The target is a DNA-binding MarR family transcriptional regulator from Pseudomonadota.

Target sequence: MTKSEKLTAVALSVFRLNGLLIEWGNAFAGPHSLTSARWQVLGAISMAPEAPNIPQIADAMGITRQAVLKQINVLVDEGLVRSLPNPAHKRSPLYALTPRGDAAYQAVVGQWQQHVRDIAGDFSSADLDAAIRVLSAMSSAHGQDGRA

Starting binder: MSESEKLVRAARSLIKLLRLMGKPELADKVAKQAKEAKGDAEKLEKTIKSAFASLGGNYMFASFTYAALLNDQ

Computed backbone of the complex, before any changes:
Amino acid sequence: MTKSEKLTAVALSVFRLNGLLIEWGNAFAGPHSLTSARWQVLGAISMAPEAPNIPQIADAMGITRQAVLKQINVLVDEGLVRSLPNPAHKRSPLYALTPRGDAAYQAVVGQWQQHVRDIAGDFSSADLDAAIRVLSAMSSAHGQDGRA
Amino acid sequence: MSESEKLVRAARSLIKLLRLMGKPELADKVAKQAKEAKGDAEKLEKTIKSAFASLGGNYMFASFTYAALLNDQ
């Protein structure tokens, strides 16, 4: 295979793997069905340096404020997220994970960690490093300076 | 190991990962900020999380990576 054919195969593999990993994450059973979208909102809150408001979550996720609000309302109703007062902007509440939301989030993190430990022996360190270099270089080549 | 020591190790591992990913300027920024934090756990955590925010992408896998960095020896 030529390098061009190999690069195309890598791109096709990325699209297929992304879909498979999303479905794998969606299959994690908790008391509540955690879709990729709901999980991403929990992640945006958990990974924020400080408790964020709706505009900050929307900016972090690259989606509309209305889409975030819909997900936040569901997560609040399910007891996974709670609003906090925002003294600087009283009409723009801050959001944090509840203890139950954090436990659900950490359970998924733990399942991923166990999963990769279980399969890590199938891969050499050199192959993993090469994959990281190739995927990162392709990401840089197609960043905001490119057509996408 | 203390929370501060875990976060210092996580920051060092993140710097290596960023260089492997071809992001040397972000790696240098993390290195500078981690040194300026002088072992303060809150500042180190903010430094690491801000670096993941700069990378963008899927927050599920950012969270998985952060957890791996904290738990690796």
């Amino acid at each position: 295979m030529t390098k061009s054919e190999k690069l195309t195969a890598v791109a096709l593999s990325v699209f297929r793997l992304n879909g498979l990993l999303i479905e794998w994450g969606n299959a994690f059973a908790g008391p509540h069905s955690l879709t990729s979208a709901r999980w991403q909102v929990l992640g945006a809150i958990s990974m924020a340096p400080e408790a964020p408001n709706i505009p900050q979550i929307a900016d972090a996720m690259g989606i509309t404020r209305q889409a975030v609000l819909k997900q936040i309302n569901v997560l609040v109703d399910e007891g996974l997220v709670r609003s906090l007062p925002n003294p600087a902007h009283k009409r723009s509440p801050l959001y944090a994970l509840t203890p139950r939301g954090d436990a659900a989030y950490q359970a998924v993190v733990g399942q991923w960690q166990q999963h990769v430990r279980d399969i890590a022996g199938d891969f050499s360190s050199a192959d993993l490093d090469a994959a990281i270099r190739v995927l990162s270089a392709m990401s840089s080549a197609h960043g905001q300076d490119g057509r996408a | 190991m203390s929370e501060s020591e875990k976060l210092v190790r996580a920051a060092r591992s993140l710097i290596k990962l960023l260089r492997l990913m071809g992001k040397p300027e972000l790696a240098d920024k993390v290195a500078k900020q981690a040194k300026e934090a002088k072992g303060d756990a809150e500042k180190l955590e903010k430094t690491i999380k801000s670096a993941f925010a700069s990378l963008g992408g899927n927050y599920m896998f950012a969270s998985f990576t952060y957890a791996a960095l904290l738990n690796d020896q």

Every structure and outcome here is a computed prediction, with no experiment behind it.

To begin with a basic question, what does the binder substitution N58R do to affinity for the target?

Result: It reduces predicted affinity. Loop residue N58 only grazes target Q40, and with arginine there the binder has no reliable pose. The long, charged side chain may fit poorly. The starting design remains the parent, the best so far, on which each round builds.

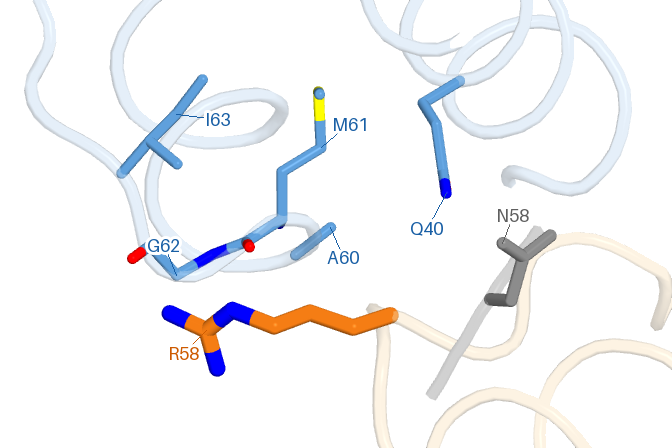
N58R overlaid on the parent's pose near target Q40, A60 and M61, with the old side chain gray, the new one orange and target residues blue. Only one of the repeated predictions is pictured each time, with dashes for its possible hydrogen bonds; only those that persist from model to model count as bonds in the text.

Following N71Q, how does the binder compare with the parent?

Result: It is predicted to bind comparably. Loop residue N71 brushes target Q113, while the longer glutamine hydrogen-bonds to target R117. A new bond need not bring a net gain, and the parent stays.

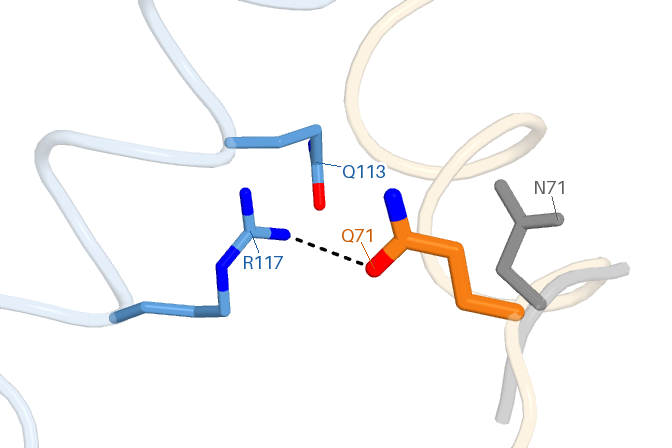
N71Q with target Q113 and R117.

Do M21Y and N58S together reduce binding?

Result: Yes, they reduce predicted binding. In the parent, M21 in helix 1 lightly touches target I132 and S136, and N58 grazes target Q40. The variant has no dependable pose, so neither substitution can be singled out, and both are dropped.

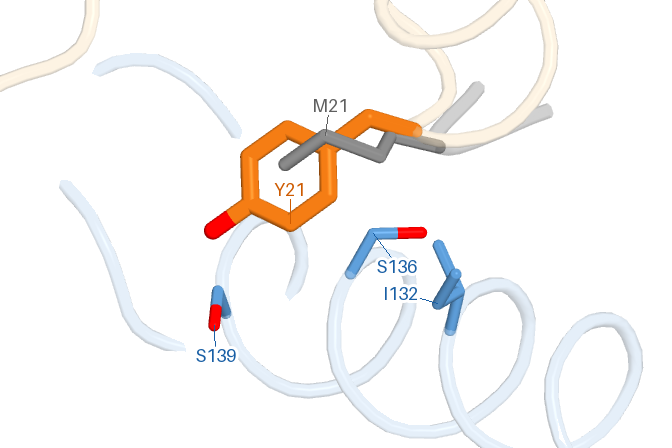
M21Y with target I132, S136 and S139.

What is your verdict on S54E with A62Q: a help, a hindrance, or neither?

Result: A large help to predicted binding. Position 54 in helix 3 makes no lasting target contact as either residue. In helix 4, A62 hardly reaches target M47, whereas glutamine is long enough to rest against it. Binder N58 also gains a hydrogen bond to target Q40, and binder Y59 gains contact with Q40 and a backbone hydrogen bond to target Y105.

Helix 4 may be better seated, though the credit belongs to the pair. This design becomes the parent.

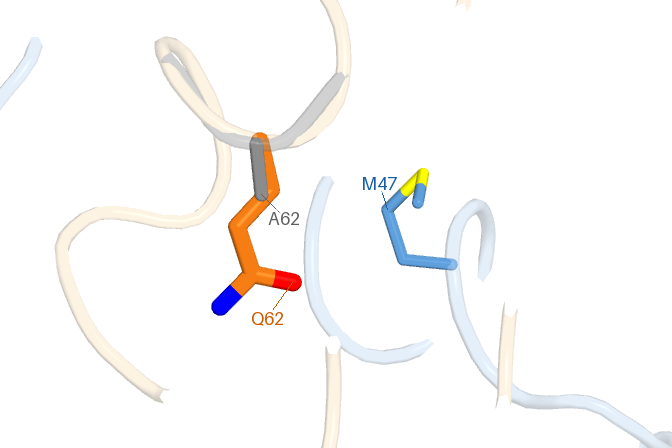
A62Q with target M47.

Do Y59Q and M60W make the binder bind better?

Result: No, it is predicted to bind worse. In helix 4, Y59 lies against target Q40, G43, A44, M47 and A60. Glutamine keeps only the A44 contact and a hydrogen bond to the A60 backbone.

Binder M60 nestles among target L34, W39, Y105 and V108, while tryptophan keeps W39 and shifts toward I22, G25 and N26. Either the lost ring at 59 or the added bulk at 60 could be responsible. The parent stays.

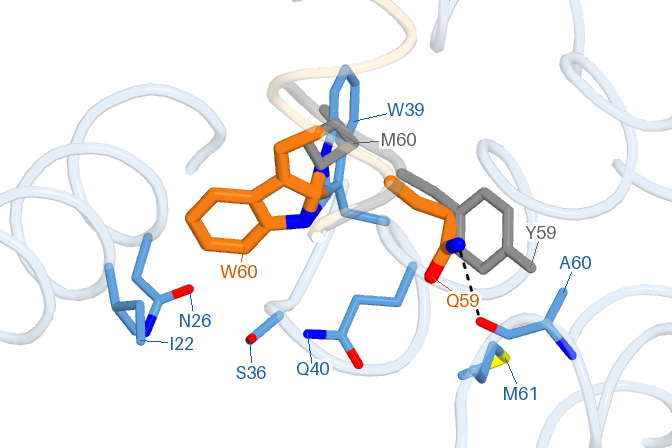
Y59Q and M60W with target I22, N26, W39, Q40 and A60.

Does M60Y alone hurt or help?

Result: It hurts predicted binding greatly. Of methionine's partners, tyrosine retains only target W39, and binder N58 and the Y59 backbone lose their hydrogen bonds to target Q40. Taken with the tryptophan variant, this suggests that a large, rigid ring cannot settle where flexible methionine does. The substitution is discarded.

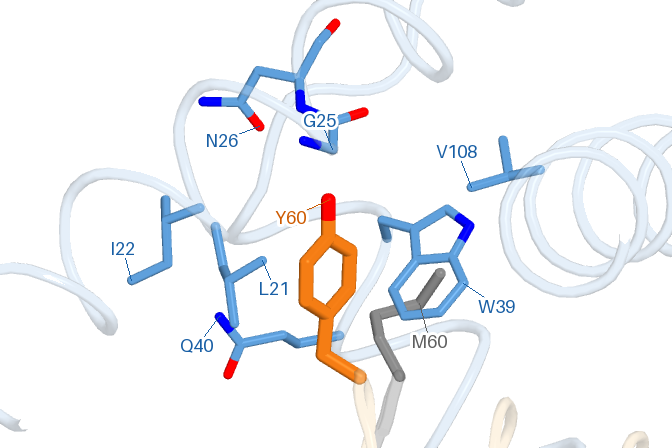
M60Y with target G25, W39, Q40 and V108.

What do L20E and Q62F do to affinity?

Result: They sharply reduce predicted affinity. L20 in helix 1 rests against target D129, I132 and R133, and Q62 against target M47, but the variant cannot be placed with confidence. Glutamate might be repelled by D129, or phenylalanine might crowd M47. This round cannot tell us which, and neither is kept.

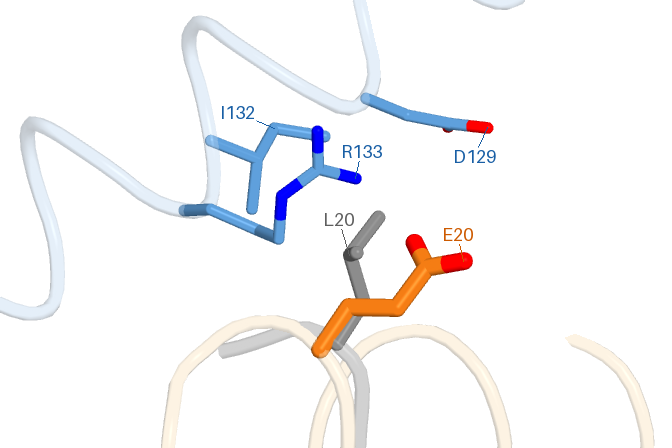
L20E with target D129, I132 and R133.

Following L20Y, how does the binder compare with the parent?

Result: It is predicted to bind worse. Tyrosine keeps leucine's contact with target I132 and hydrogen-bonds to target D129, but leaves R133. The binder's M21 backbone also gains a hydrogen bond to target S136.

Meanwhile, the hydrogen bonds to target Q40 disappear, and binder M60 trades target L34 for G25. The larger ring may shift the whole binder, gaining locally at a cost elsewhere. Leucine stays.

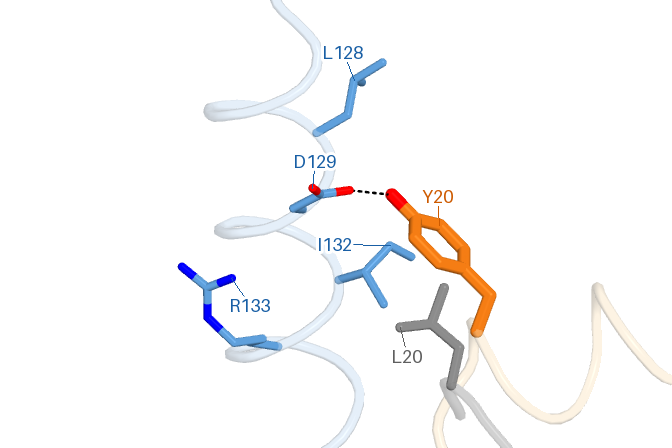
L20Y with target D129, I132 and R133.

Does F52L reduce binding?

Result: No, predicted binding holds. Both side chains lean on target M47 from helix 3, although binder K49 loses contact with target P49. Nonpolar contact with this methionine apparently needs no aromatic ring. With no clear gain, the parent stays.

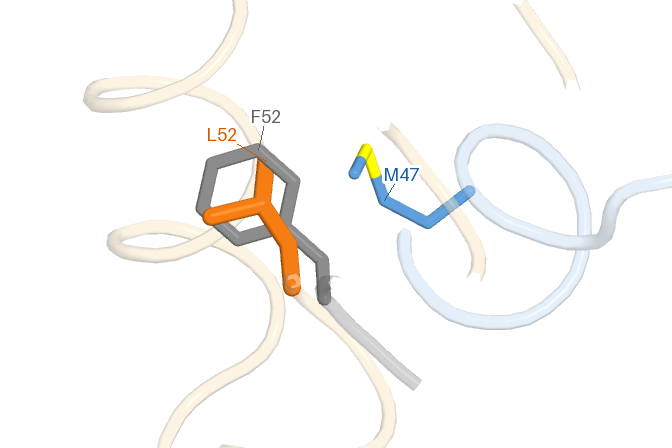
F52L with target M47.

How would you judge F52H with A67S: help, hindrance, or neither?

Result: A major hindrance to predicted binding. Histidine still meets target M47. In helix 4, A67 sits against target Q113 and hydrogen-bonds to it through the backbone, whereas serine only skims Q113 and V109. Binder N58 and Y59 also lose their hold on target Q40.

Both substitutions add polarity where nonpolar side chains fitted, which may explain the loss, but their shares are unknown. The pair is dropped.

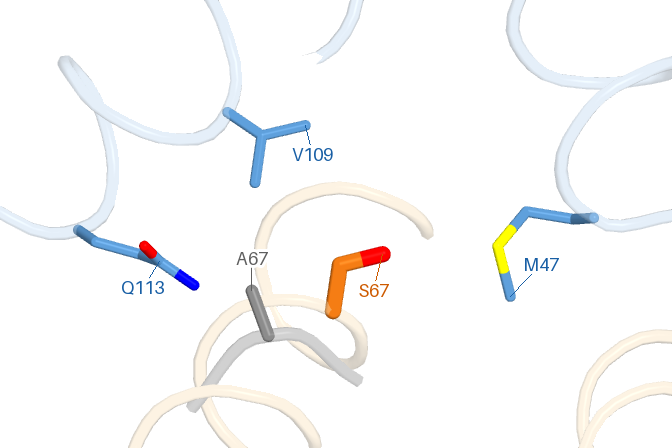
A67S with target M47, V109 and Q113.

Do K49L and F52M improve binding?

Result: No, predicted binding is far worse, and no reliable pose emerges. In the parent, K49 in helix 3 lies along target M47 and P49 and hydrogen-bonds to the backbone of target S46, while F52 also touches M47. Leucine's side chain cannot donate that bond, a plausible cause, though F52M may contribute. The parent stays.

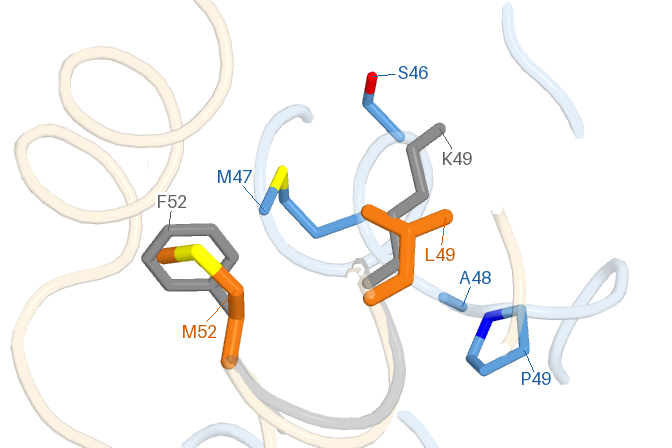
K49L and F52M with target S46, M47, A48 and P49.

Would you say A68E hurts or helps?

Result: It helps predicted binding. A68 in helix 4 grazes target Q113, and glutamate grazes both Q113 and V116. Binder F64 also gains contact with target L34. No salt bridge appears, and these small changes do not fully explain the improvement. The design becomes the parent, carrying S54E, A62Q and A68E.

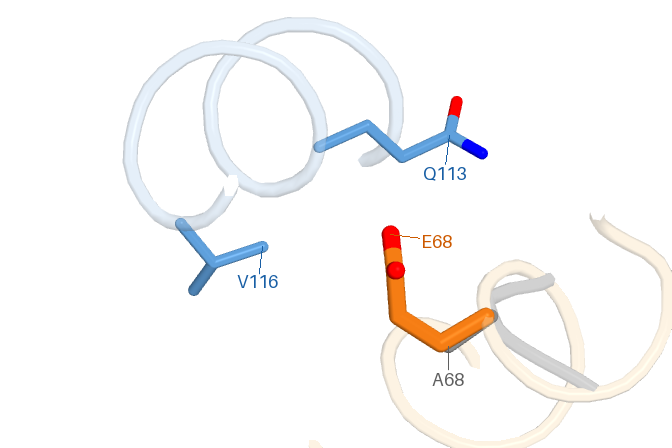
A68E with target Q113 and V116.

What happens to affinity with F52Y and Y59E?

Result: Predicted affinity falls steeply. Tyrosine at 52 keeps the contact with target M47. Glutamate at 59 touches target G43, A44 and A60, but lacks Y59's hydrogen bonds to target Q40, Y105 and A60. Binder S63 gains target M47, while F64 loses target L34.

Both replacements of Y59 thin out its interactions, suggesting that tyrosine suits this site, although neither is tested alone. The parent stays.

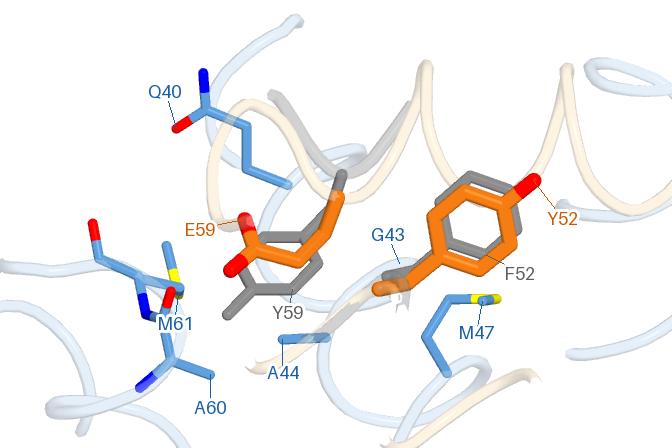
F52Y and Y59E with target Q40, G43, A44, M47 and A60.

Following M21A and K49R, how does the binder compare with the parent?

Result: It is predicted to bind far worse. Alanine at 21 exchanges methionine's light contacts for a backbone hydrogen bond to target S136. Arginine keeps lysine's charge and its contacts with target M47, A48 and P49, yet misses the hydrogen bond to the S46 backbone. Geometry may matter more than charge here, though M21A could share the blame. Neither is kept.

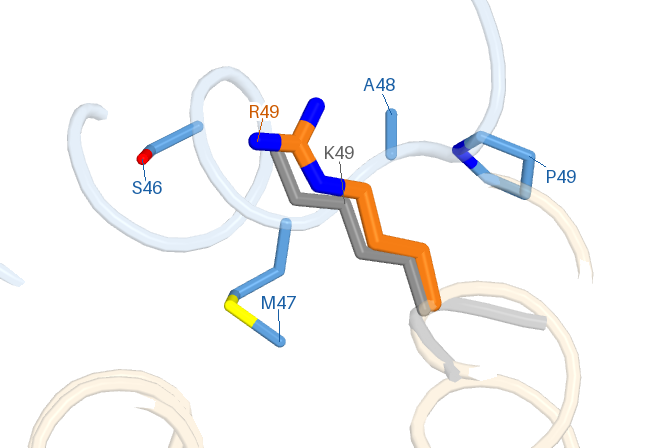
K49R with target S46, M47, A48 and P49.

Does K49M alone reduce binding?

Result: Yes, it greatly reduces predicted binding. Methionine resembles lysine in length but lacks its amino group. It loses the bond to target S46 and touches only P49. Elsewhere, binder K46, N58 and F64 lose their interactions with target E50, Q40 and L34, respectively.

This round isolates position 49 and, in keeping with the leucine and arginine variants, suggests that lysine's bond anchors helix 3. Lysine stays.

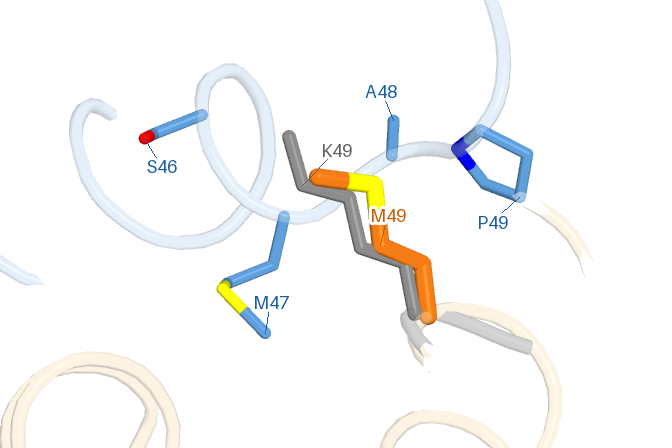
K49M with target S46, M47, A48 and P49.

And your verdict on M60V: help, hindrance, or neither?

Result: Neither, really, as predicted binding is about the same. Valine keeps target L34 and W39 but falls short of Y105 and V108. Binder S63 gains target M47, while Y59 and F64 lose some contact. This pocket seems to accept a smaller aliphatic side chain more readily than a large ring. The parent is unchanged.

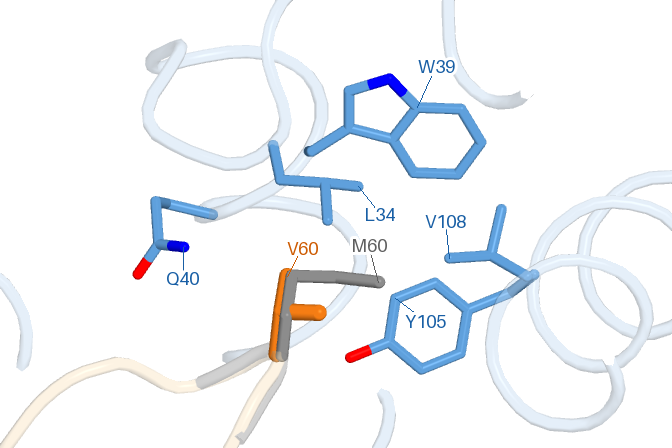
M60V with target L34, W39, Y105 and V108.

Do F52M and S63D make the binder bind better?

Result: No, predicted binding is much worse. Methionine still touches target M47. Aspartate in helix 4 keeps serine's contact and hydrogen bond with target Y105 and adds contact with M47. However, binder K46 loses target E50, and K49 loses target A48 and P49.

Partly burying a charge could be costly, but F52M is never tested alone, so the cause stays open. Both are dropped.

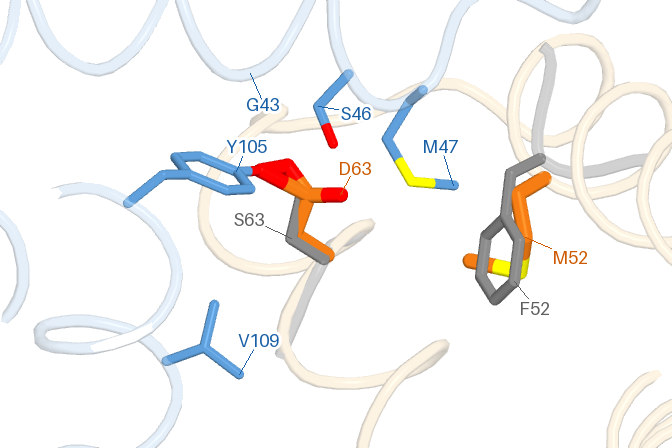
F52M and S63D with target S46, M47 and Y105.

Do E68D and Q73N hurt or help?

Result: They hurt predicted binding greatly. The shorter aspartate still brushes target Q113 but no longer reaches V116, and binder A67 stops resting against Q113. Terminal position 73 has no stable target contact either way. Aspartate is less favorable in helices than glutamate and may loosen helix 4, but the contacts alone do not explain so large a loss. The parent stays.

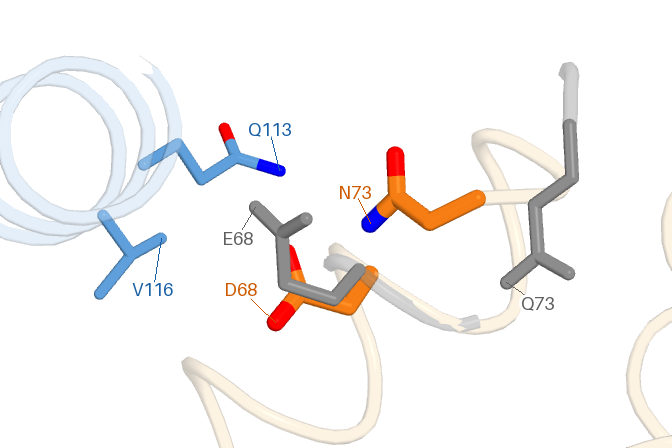
E68D and Q73N with target Q113 and V116.

The best design overall carries S54E, A62Q and A68E. It has a confidently modelled interface and is predicted to bind far better than the start.

Final binder: MSESEKLVRAARSLIKLLRLMGKPELADKVAKQAKEAKGDAEKLEKTIKSAFAELGGNYMFQSFTYAELLNDQ

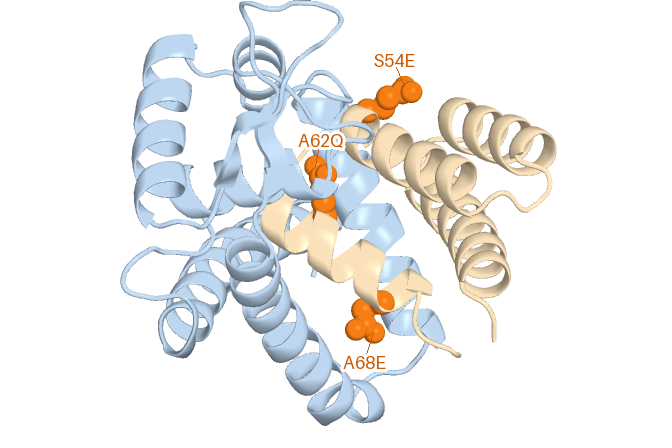
The final complex, with the target pale blue, the binder pale orange and side chains that differ from the start as orange spheres.

So what does this target want? The predictions favor an interface centered on the binder's helix 4. Tyrosine at 59 lies against target Q40, G43 and A44, supported by N58's hydrogen bond to Q40. Methionine or valine at 60 meets target L34 and W39. Binder F61 and F64, neither of them varied, cover target W112, while S63 bonds to target Y105 and A67 fits against target Q113. Glutamate is favored at 68, as is Q62 paired with E54.

Outside that helix, the predictions favor lysine at 49 for the target's S46 backbone, phenylalanine or leucine at 52 for target M47, and leucine at 20 for target I132. They argue against large rings at 20 or 60, arginine at 58 and replacing K49, and, less certainly, against replacing Y59. A new hydrogen bond offers little if it comes at the expense of the contacts around target Q40.